The target is ribosome-binding factor A from an Actinomycetota bacterium.

Target sequence: MADVARARRLAERIKVLIAESLDRVIKNPDLGMVTITDVRVTPDLAHATVFYTVYGSTDEVNTTIEIMARNTGRIRGEVGRHLQIRVTPTLEFVIDEVPATAASLAALLAEAKARDAEVARLAAEAKYAGEENPYREPKTDDEE

Starting nanobody, numbered sequentially rather than by an antibody scheme: EVQLVESGGGLVQAGGSLRLSCVASGITVRGRVLAWYRQPPGNERDWVATIGVTMIYYADSVKGRFTVSRDNAKNTLYLQMNSLEPEDTATYYCWDMRLEIWGQGTLVTVSS

This is the structural model for those sequences.
Amino acid sequence: MADVARARRLAERIKVLIAESLDRVIKNPDLGMVTITDVRVTPDLAHATVFYTVYGSTDEVNTTIEIMARNTGRIRGEVGRHLQIRVTPTLEFVIDEVPATAASLAALLAEAKARDAEVARLAAEAKYAGEENPYREPKTDDEE
Amino acid sequence: EVQLVESGGGLVQAGGSLRLSCVASGITVRGRVLAWYRQPPGNERDWVATIGVTMIYYADSVKGRFTVSRDNAKNTLYLQMNSLEPEDTATYYCWDMRLEIWGQGTLVTVSS
Repeated sequence: MADVARARRLAERIKVLIAESLDRVIKNPDLGMVTITDVRVTPDLAHATVFYTVYGSTDEVNTTIEIMARNTGRIRGEVGRHLQIRVTPTLEFVIDEVPATAASLAALLAEAKARDAEVARLAAEAKYAGEENPYREPKTDDEE
Repeated sequence: EVQLVESGGGLVQAGGSLRLSCVASGITVRGRVLAWYRQPPGNERDWVATIGVTMIYYADSVKGRFTVSRDNAKNTLYLQMNSLEPEDTATYYCWDMRLEIWGQGTLVTVSS
């Protein structure tokens, strides 16, 4: 119980720190438009999962995912400089999106309805997170 | 509807092994952050392990004895439990981190 509350408070601090520092820490012009949607910390306070979304074409999204993964250590270092705790949690960045391969349109609609109903009852989150989505957007050539 | 269904629990002697399964429906386990929790009789739920996209984390009490894995083809999360101790007696739950959805649990009893 106390560990859950502490993990929640730490997660909120990490969320704010990452959101405020991404553009400063990652000096890559190809980094897309990232939004940090949630952070969760394991009860031992050692590990954090950082959920995020990326606005852009499929290529821009995929490039941003790679940049985030490559720069995880830098971001962790920046977070650690601003936390007042002995050990900075490890970070894993996870894209917060519903995979296009999840099923037919009917299945996606049923999933959305189930999610909405569950949120109303349990105060749970709104969206699927999951698999990489290679079909999220049309190819760049088609979009022109 | 999204569901997580655990199975594989039962009675096992101390020192034994058991593999739990968590079958997902309504979501795919690929790319999701999932976890195992357990609730000993009369106690609160305790975190056991988390499997992320590339990383797996374990509570200190189970490190070296328990292994989490996922099988994307079967849409199933596994918990392999070795060197079981009476203190491992609990109802074991599968959990999806993003949706905060729990399974119904599977009971593991470890006798001395």

All structures and binding effects described here are predicted by computation, and none has been measured in a laboratory.

What happens when the binder receives T50→L in CDR2 and W95→E in CDR3? Predicted binding is stronger, and this design becomes the running best, the basis for each round unless another replaces it. Binder T50 only grazes target T42, while L50 grazes target T49 too. W95 brushes target R40, whereas E95 has no steady partner. The gain may come from a shift in pose, which brings binder V33 against target T49 and lets binder Y57 hydrogen-bond to target T90.

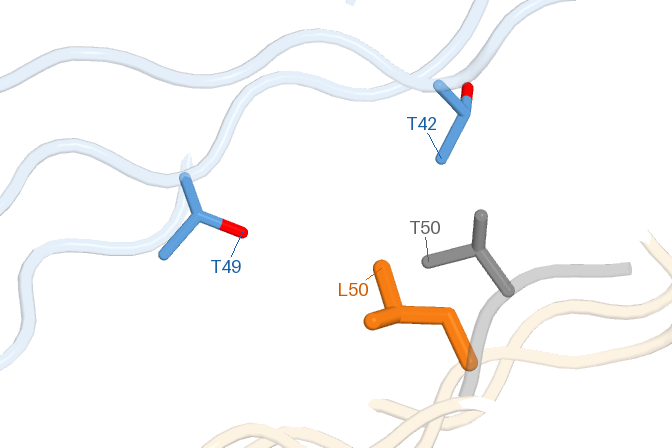
T50→L beside target T42 and T49, with the old side chain gray, the new one orange and target residues blue. The close-ups each come from a single predicted structure, whose polar contacts are dashed; only those that persist from model to model count as bonds in the text.

How does the binder fare with G52→Y in CDR2 and R98→Y in CDR3? The predicted effect is strongly negative. In the running best, G52 skims target E92, while R98 lies against target F51 and forms salt bridges with target D38 and D96. The variant cannot be placed reliably, so lost charge pairing and crowding at position 52 are only plausible causes.

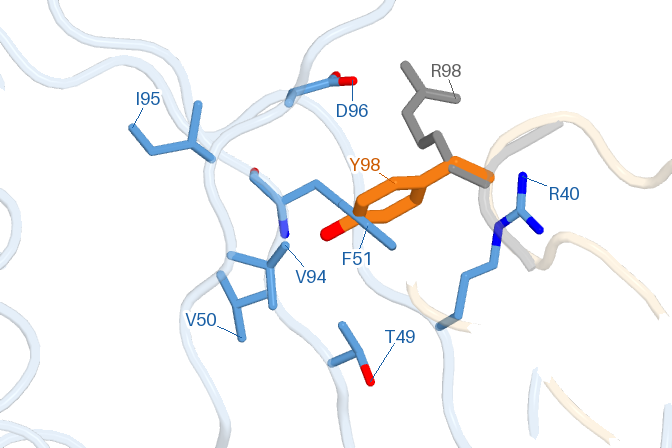
R98→Y laid onto the earlier pose, near target R40, F51 and D96.

What follows from V33→A in CDR1 and Y57→F in CDR2? The pair is predicted to impair binding. Binder V33 touches target T49, F51 and V94, but the smaller alanine reaches only F51. F57 still rests on target H47, yet lacks the hydroxyl that bonds to target T90. Either loss could matter.

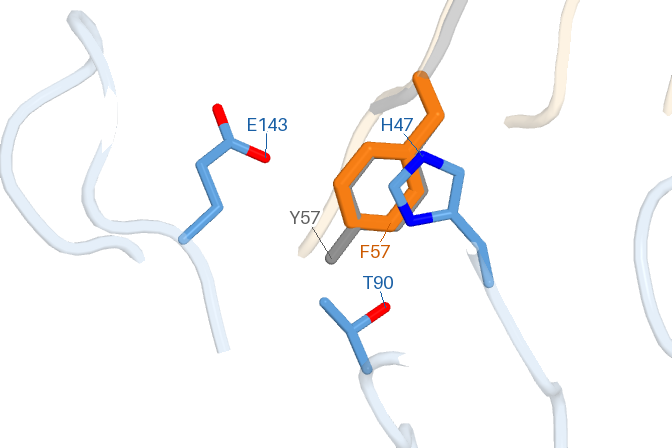
Y57→F near target H47 and T90, with the old binder laid onto the new pose.

What if Y57→F comes with R98→G instead? Predicted binding is far weaker, and no trustworthy pose emerges. Besides the missing hydroxyl, the binder loses the whole side chain that links target D38, F51 and D96, which probably adds to the damage.

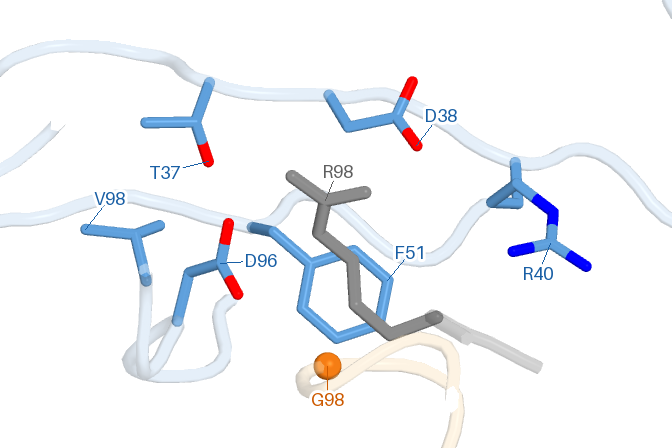
R98→G with target D38, R40, F51 and D96.

Do I56→F and Y57→H, neighbors in CDR2, make a difference? Predicted binding is about the same, so neither is kept. Position 56 makes no steady contact with either side chain. H57 stays against target H47, reaches target T42 and swaps the hydrogen bond to target T90 for one to D44, apparently an even trade.

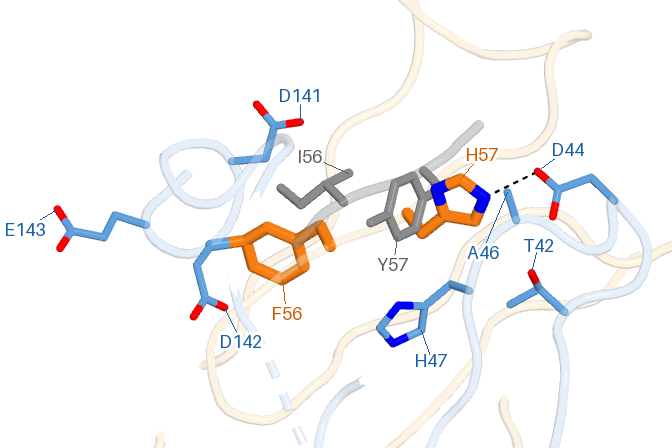
Y57→H and I56→F with target T42, D44 and H47.

How do R30→K in CDR1 and Y57→D compare with the running best? They are predicted to impair binding severely. Neither residue at position 30 steadily engages the target. D57 keeps touching target H47 but gives up the bond to target T90 and sits near target D44, where the two negative charges likely repel.

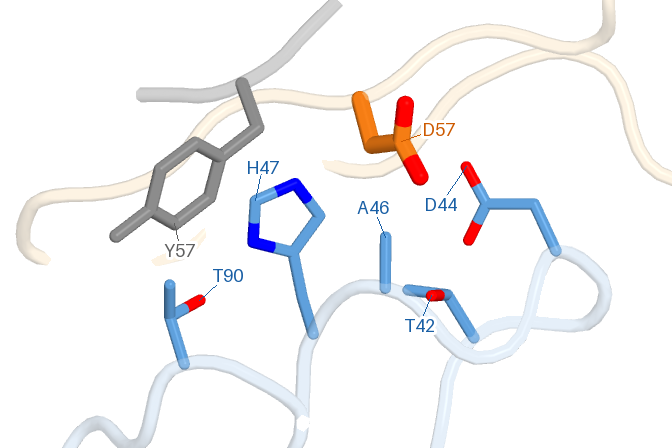
Y57→D with target D44, H47 and T90.

What do the CDR2 substitutions I51→T and T54→V do? Predicted binding is weaker. Position 51 has no lasting partner before or after. Binder T54 hydrogen-bonds to target E92 through both backbone and side chain, while V54 keeps only the backbone bond and touches target V119. The lost hydroxyl or an indirect effect of T51 could be responsible.

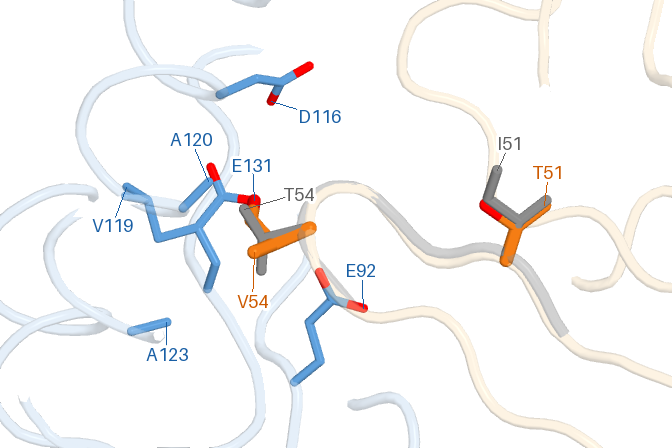
T54→V and I51→T with target E92 and V119, the old binder laid onto the new pose.

What comes of V53→N and Y57→R, both in CDR2? The predicted effect is large and negative. N53 retains the backbone hydrogen bond to target E92 but loses valine's nonpolar contact with target V94. R57 exchanges the bond to target T90 for a salt bridge with target D44, which seems insufficient to offset the losses.

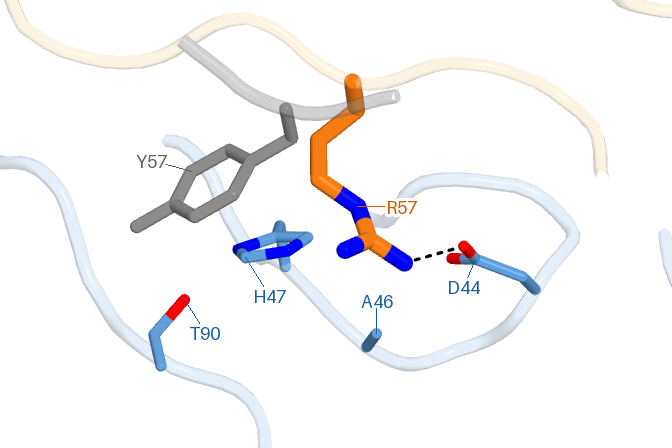
Y57→R with target D44, H47 and T90.

How does a round with M55→Q in CDR2 and M97→Y in CDR3 turn out? The predicted effect is positive, and both join the running best. Q55 still leans on target E92. Like methionine, Y97 lies against target R40, T49 and F51 and makes a backbone hydrogen bond to R40. The benefit may lie in a rearrangement around that arginine, which gains a hydrogen bond to binder Y37, moves its salt bridge from binder E100 to E95, and no longer sits close to the positive binder R98.

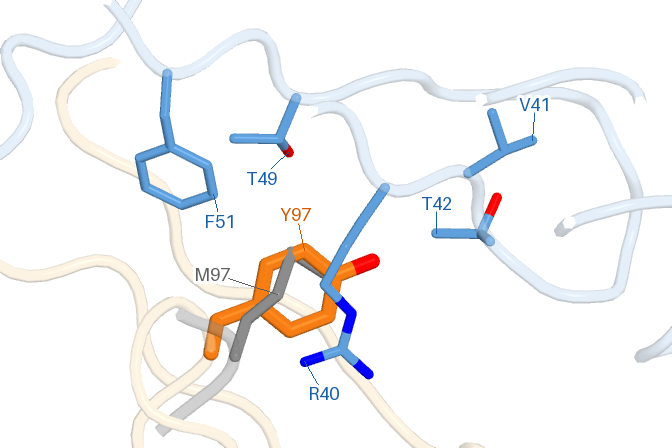
M97→Y with target R40, T49 and F51.

What is the result of V33→R with L50→Y? Predicted binding is much weaker. R33 forms a salt bridge with target E92 but leaves target T49 and F51, and Y50 trades contact with target T42 for a hydrogen bond to E92. Meanwhile binder V53 and T54 lose their backbone bonds to E92, suggesting that the bulkier side chains push CDR2 off that strand.

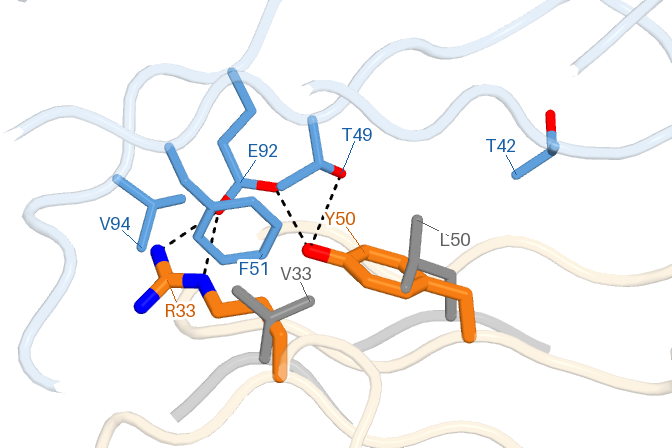
V33→R and L50→Y with target T42, T49, F51, E92 and V94.

How does the binder respond to T54→K and Q55→N? The predicted effect is roughly neutral, and the running best stands. K54 keeps the backbone bond to target E92 and loses the side-chain one, but N55 hydrogen-bonds to E92 where glutamine merely touches it, perhaps compensating.

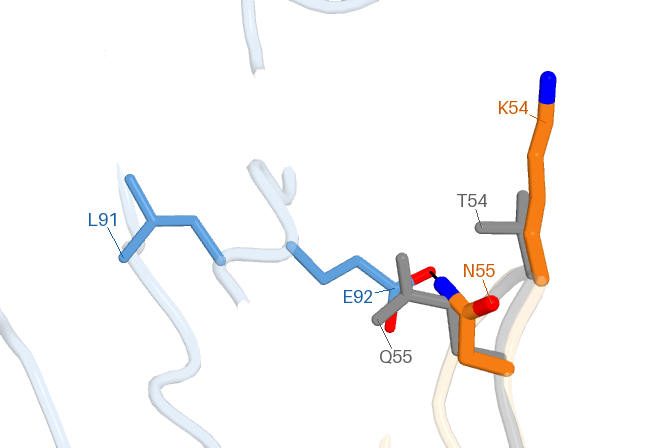
T54→K and Q55→N with target L91 and E92.

What about R32→H and V33→G in CDR1? These substitutions are predicted to impair binding greatly. H32 drops arginine's hydrogen bond to the backbone of target E97, and G33 has no side chain to reach target T49, F51 or V94. Binder Y97 also slips off F51, so this largely nonpolar patch is probably left poorly covered.

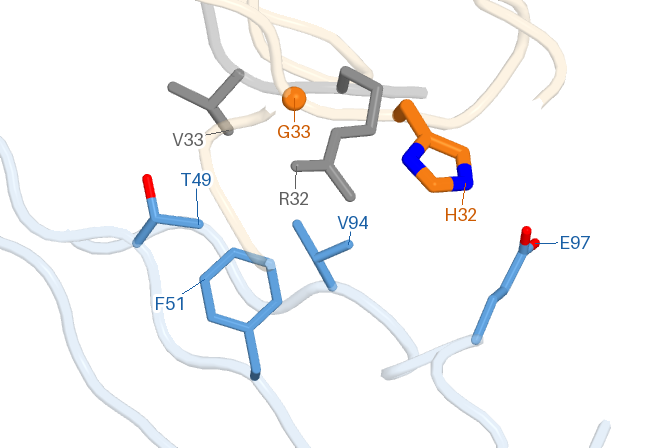
V33→G and R32→H with target T49, F51, V94 and E97.

Where do G31→T in CDR1 and V53→I lead? They are predicted to improve binding and are carried forward. G31 has no stable contact, whereas T31 hydrogen-bonds to target E97. I53 preserves valine's backbone bond to target E92 and its contact with target V94. The new bond, the slightly larger nonpolar side chain, or both may help.

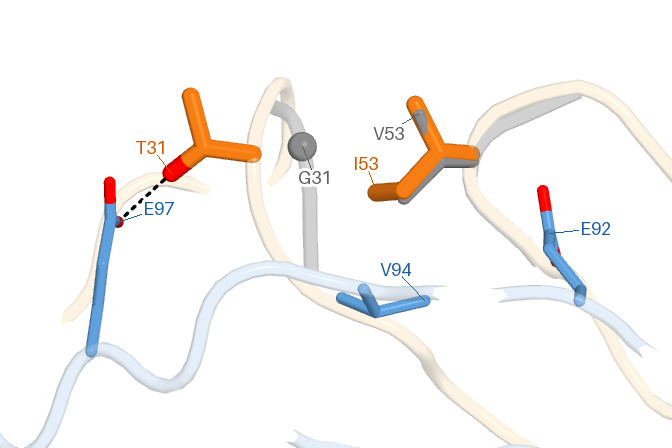
V53→I and G31→T with target E92, V94 and E97.

What happens with T31→I and Y97→D? The predicted effect is negative. I31 touches target E97 without a hydrogen bond. D97 stays on target R40 but no longer reaches target T49 or F51, and R40 loses its links to binder Y37 and E95. Any of these losses could contribute.

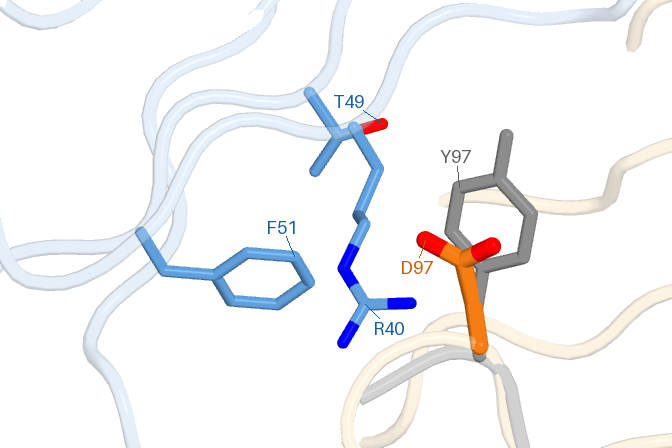
Y97→D with target R40, T49 and F51, the old binder laid onto the new pose.

How do I53→F and R98→G fare together? Predicted binding is far weaker, with a pose too uncertain to interpret. Glycine again removes the salt bridges to target D38 and D96, a likely cause, though phenylalanine may also fit poorly where I53 meets target V94.

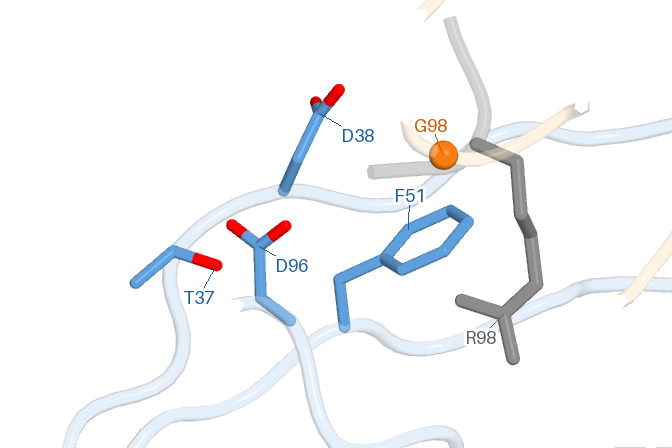
R98→G with target D38, F51 and D96.

What does pairing T54→S with Y97→E bring? The combination is predicted to impair binding. S54 retains both hydrogen bonds to target E92, which points toward position 97. Of tyrosine's contacts, E97 in the binder keeps only the backbone bond to target R40, and binder Y37 and E95 again let go of that arginine.

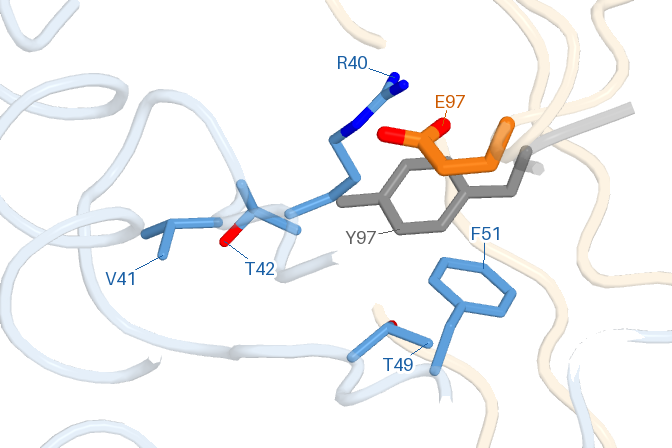
Y97→E with target R40, T49 and F51.

What follows from G52→H and R98→Q? Predicted binding is weaker. Q98 still touches target F51 and hydrogen-bonds to target D96, but forms neither of arginine's salt bridges. Unlike glycine, H52 hydrogen-bonds to target T49 and E92, yet binder T31, V33 and I53 lose their respective links to target E97, F51 and E92. The new bonds apparently do not repay these losses.

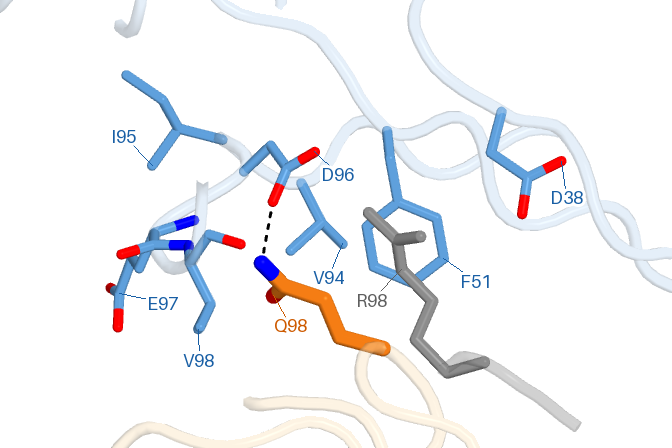
R98→Q with target D38, F51 and D96.

The best design overall carries T50→L, W95→E, M55→Q, M97→Y, G31→T and V53→I. Its predicted binding is far stronger than the starting nanobody's, and its interface is modelled with confidence.

Final sequence: EVQLVESGGGLVQAGGSLRLSCVASGITVRTRVLAWYRQPPGNERDWVALIGITQIYYADSVKGRFTVSRDNAKNTLYLQMNSLEPEDTATYYCEDYRLEIWGQGTLVTVSS

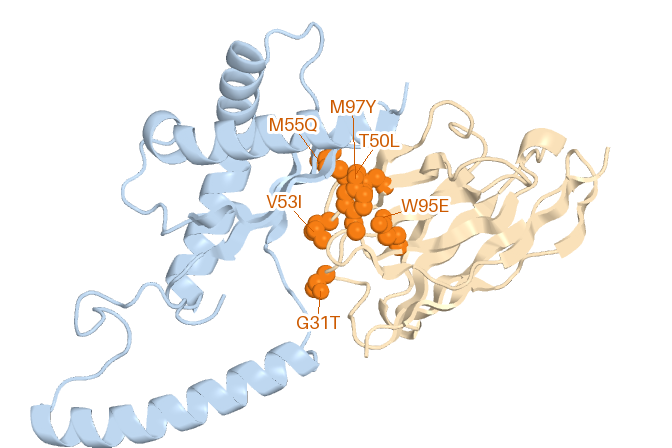
The final complex, with the target pale blue, the binder pale orange and side chains that differ from the start as orange spheres.

Against this target, the predictions favor covering target T49, F51 and V94 with nonpolar or aromatic side chains, here binder V33, I53 and Y97. They favor arginine at binder position 98 to pair with target D38 and D96, since every variant lacking it fares worse, though always alongside another substitution. Around this core, the favored design bonds to target E92 through the backbone of positions 53 and 54, holds target R40 with Y37 and E95, and offers hydrogen bonds from T31 and R32 to target E97, from T54 to target E92 and from Y57 to target T90.

The predictions disfavor shrinking binder position 33, making 53 polar, placing acids at 57 or 97, and adding bulk that dislodges CDR2 from target E92. Because the substitutions all come in pairs, these preferences for single positions remain inferences.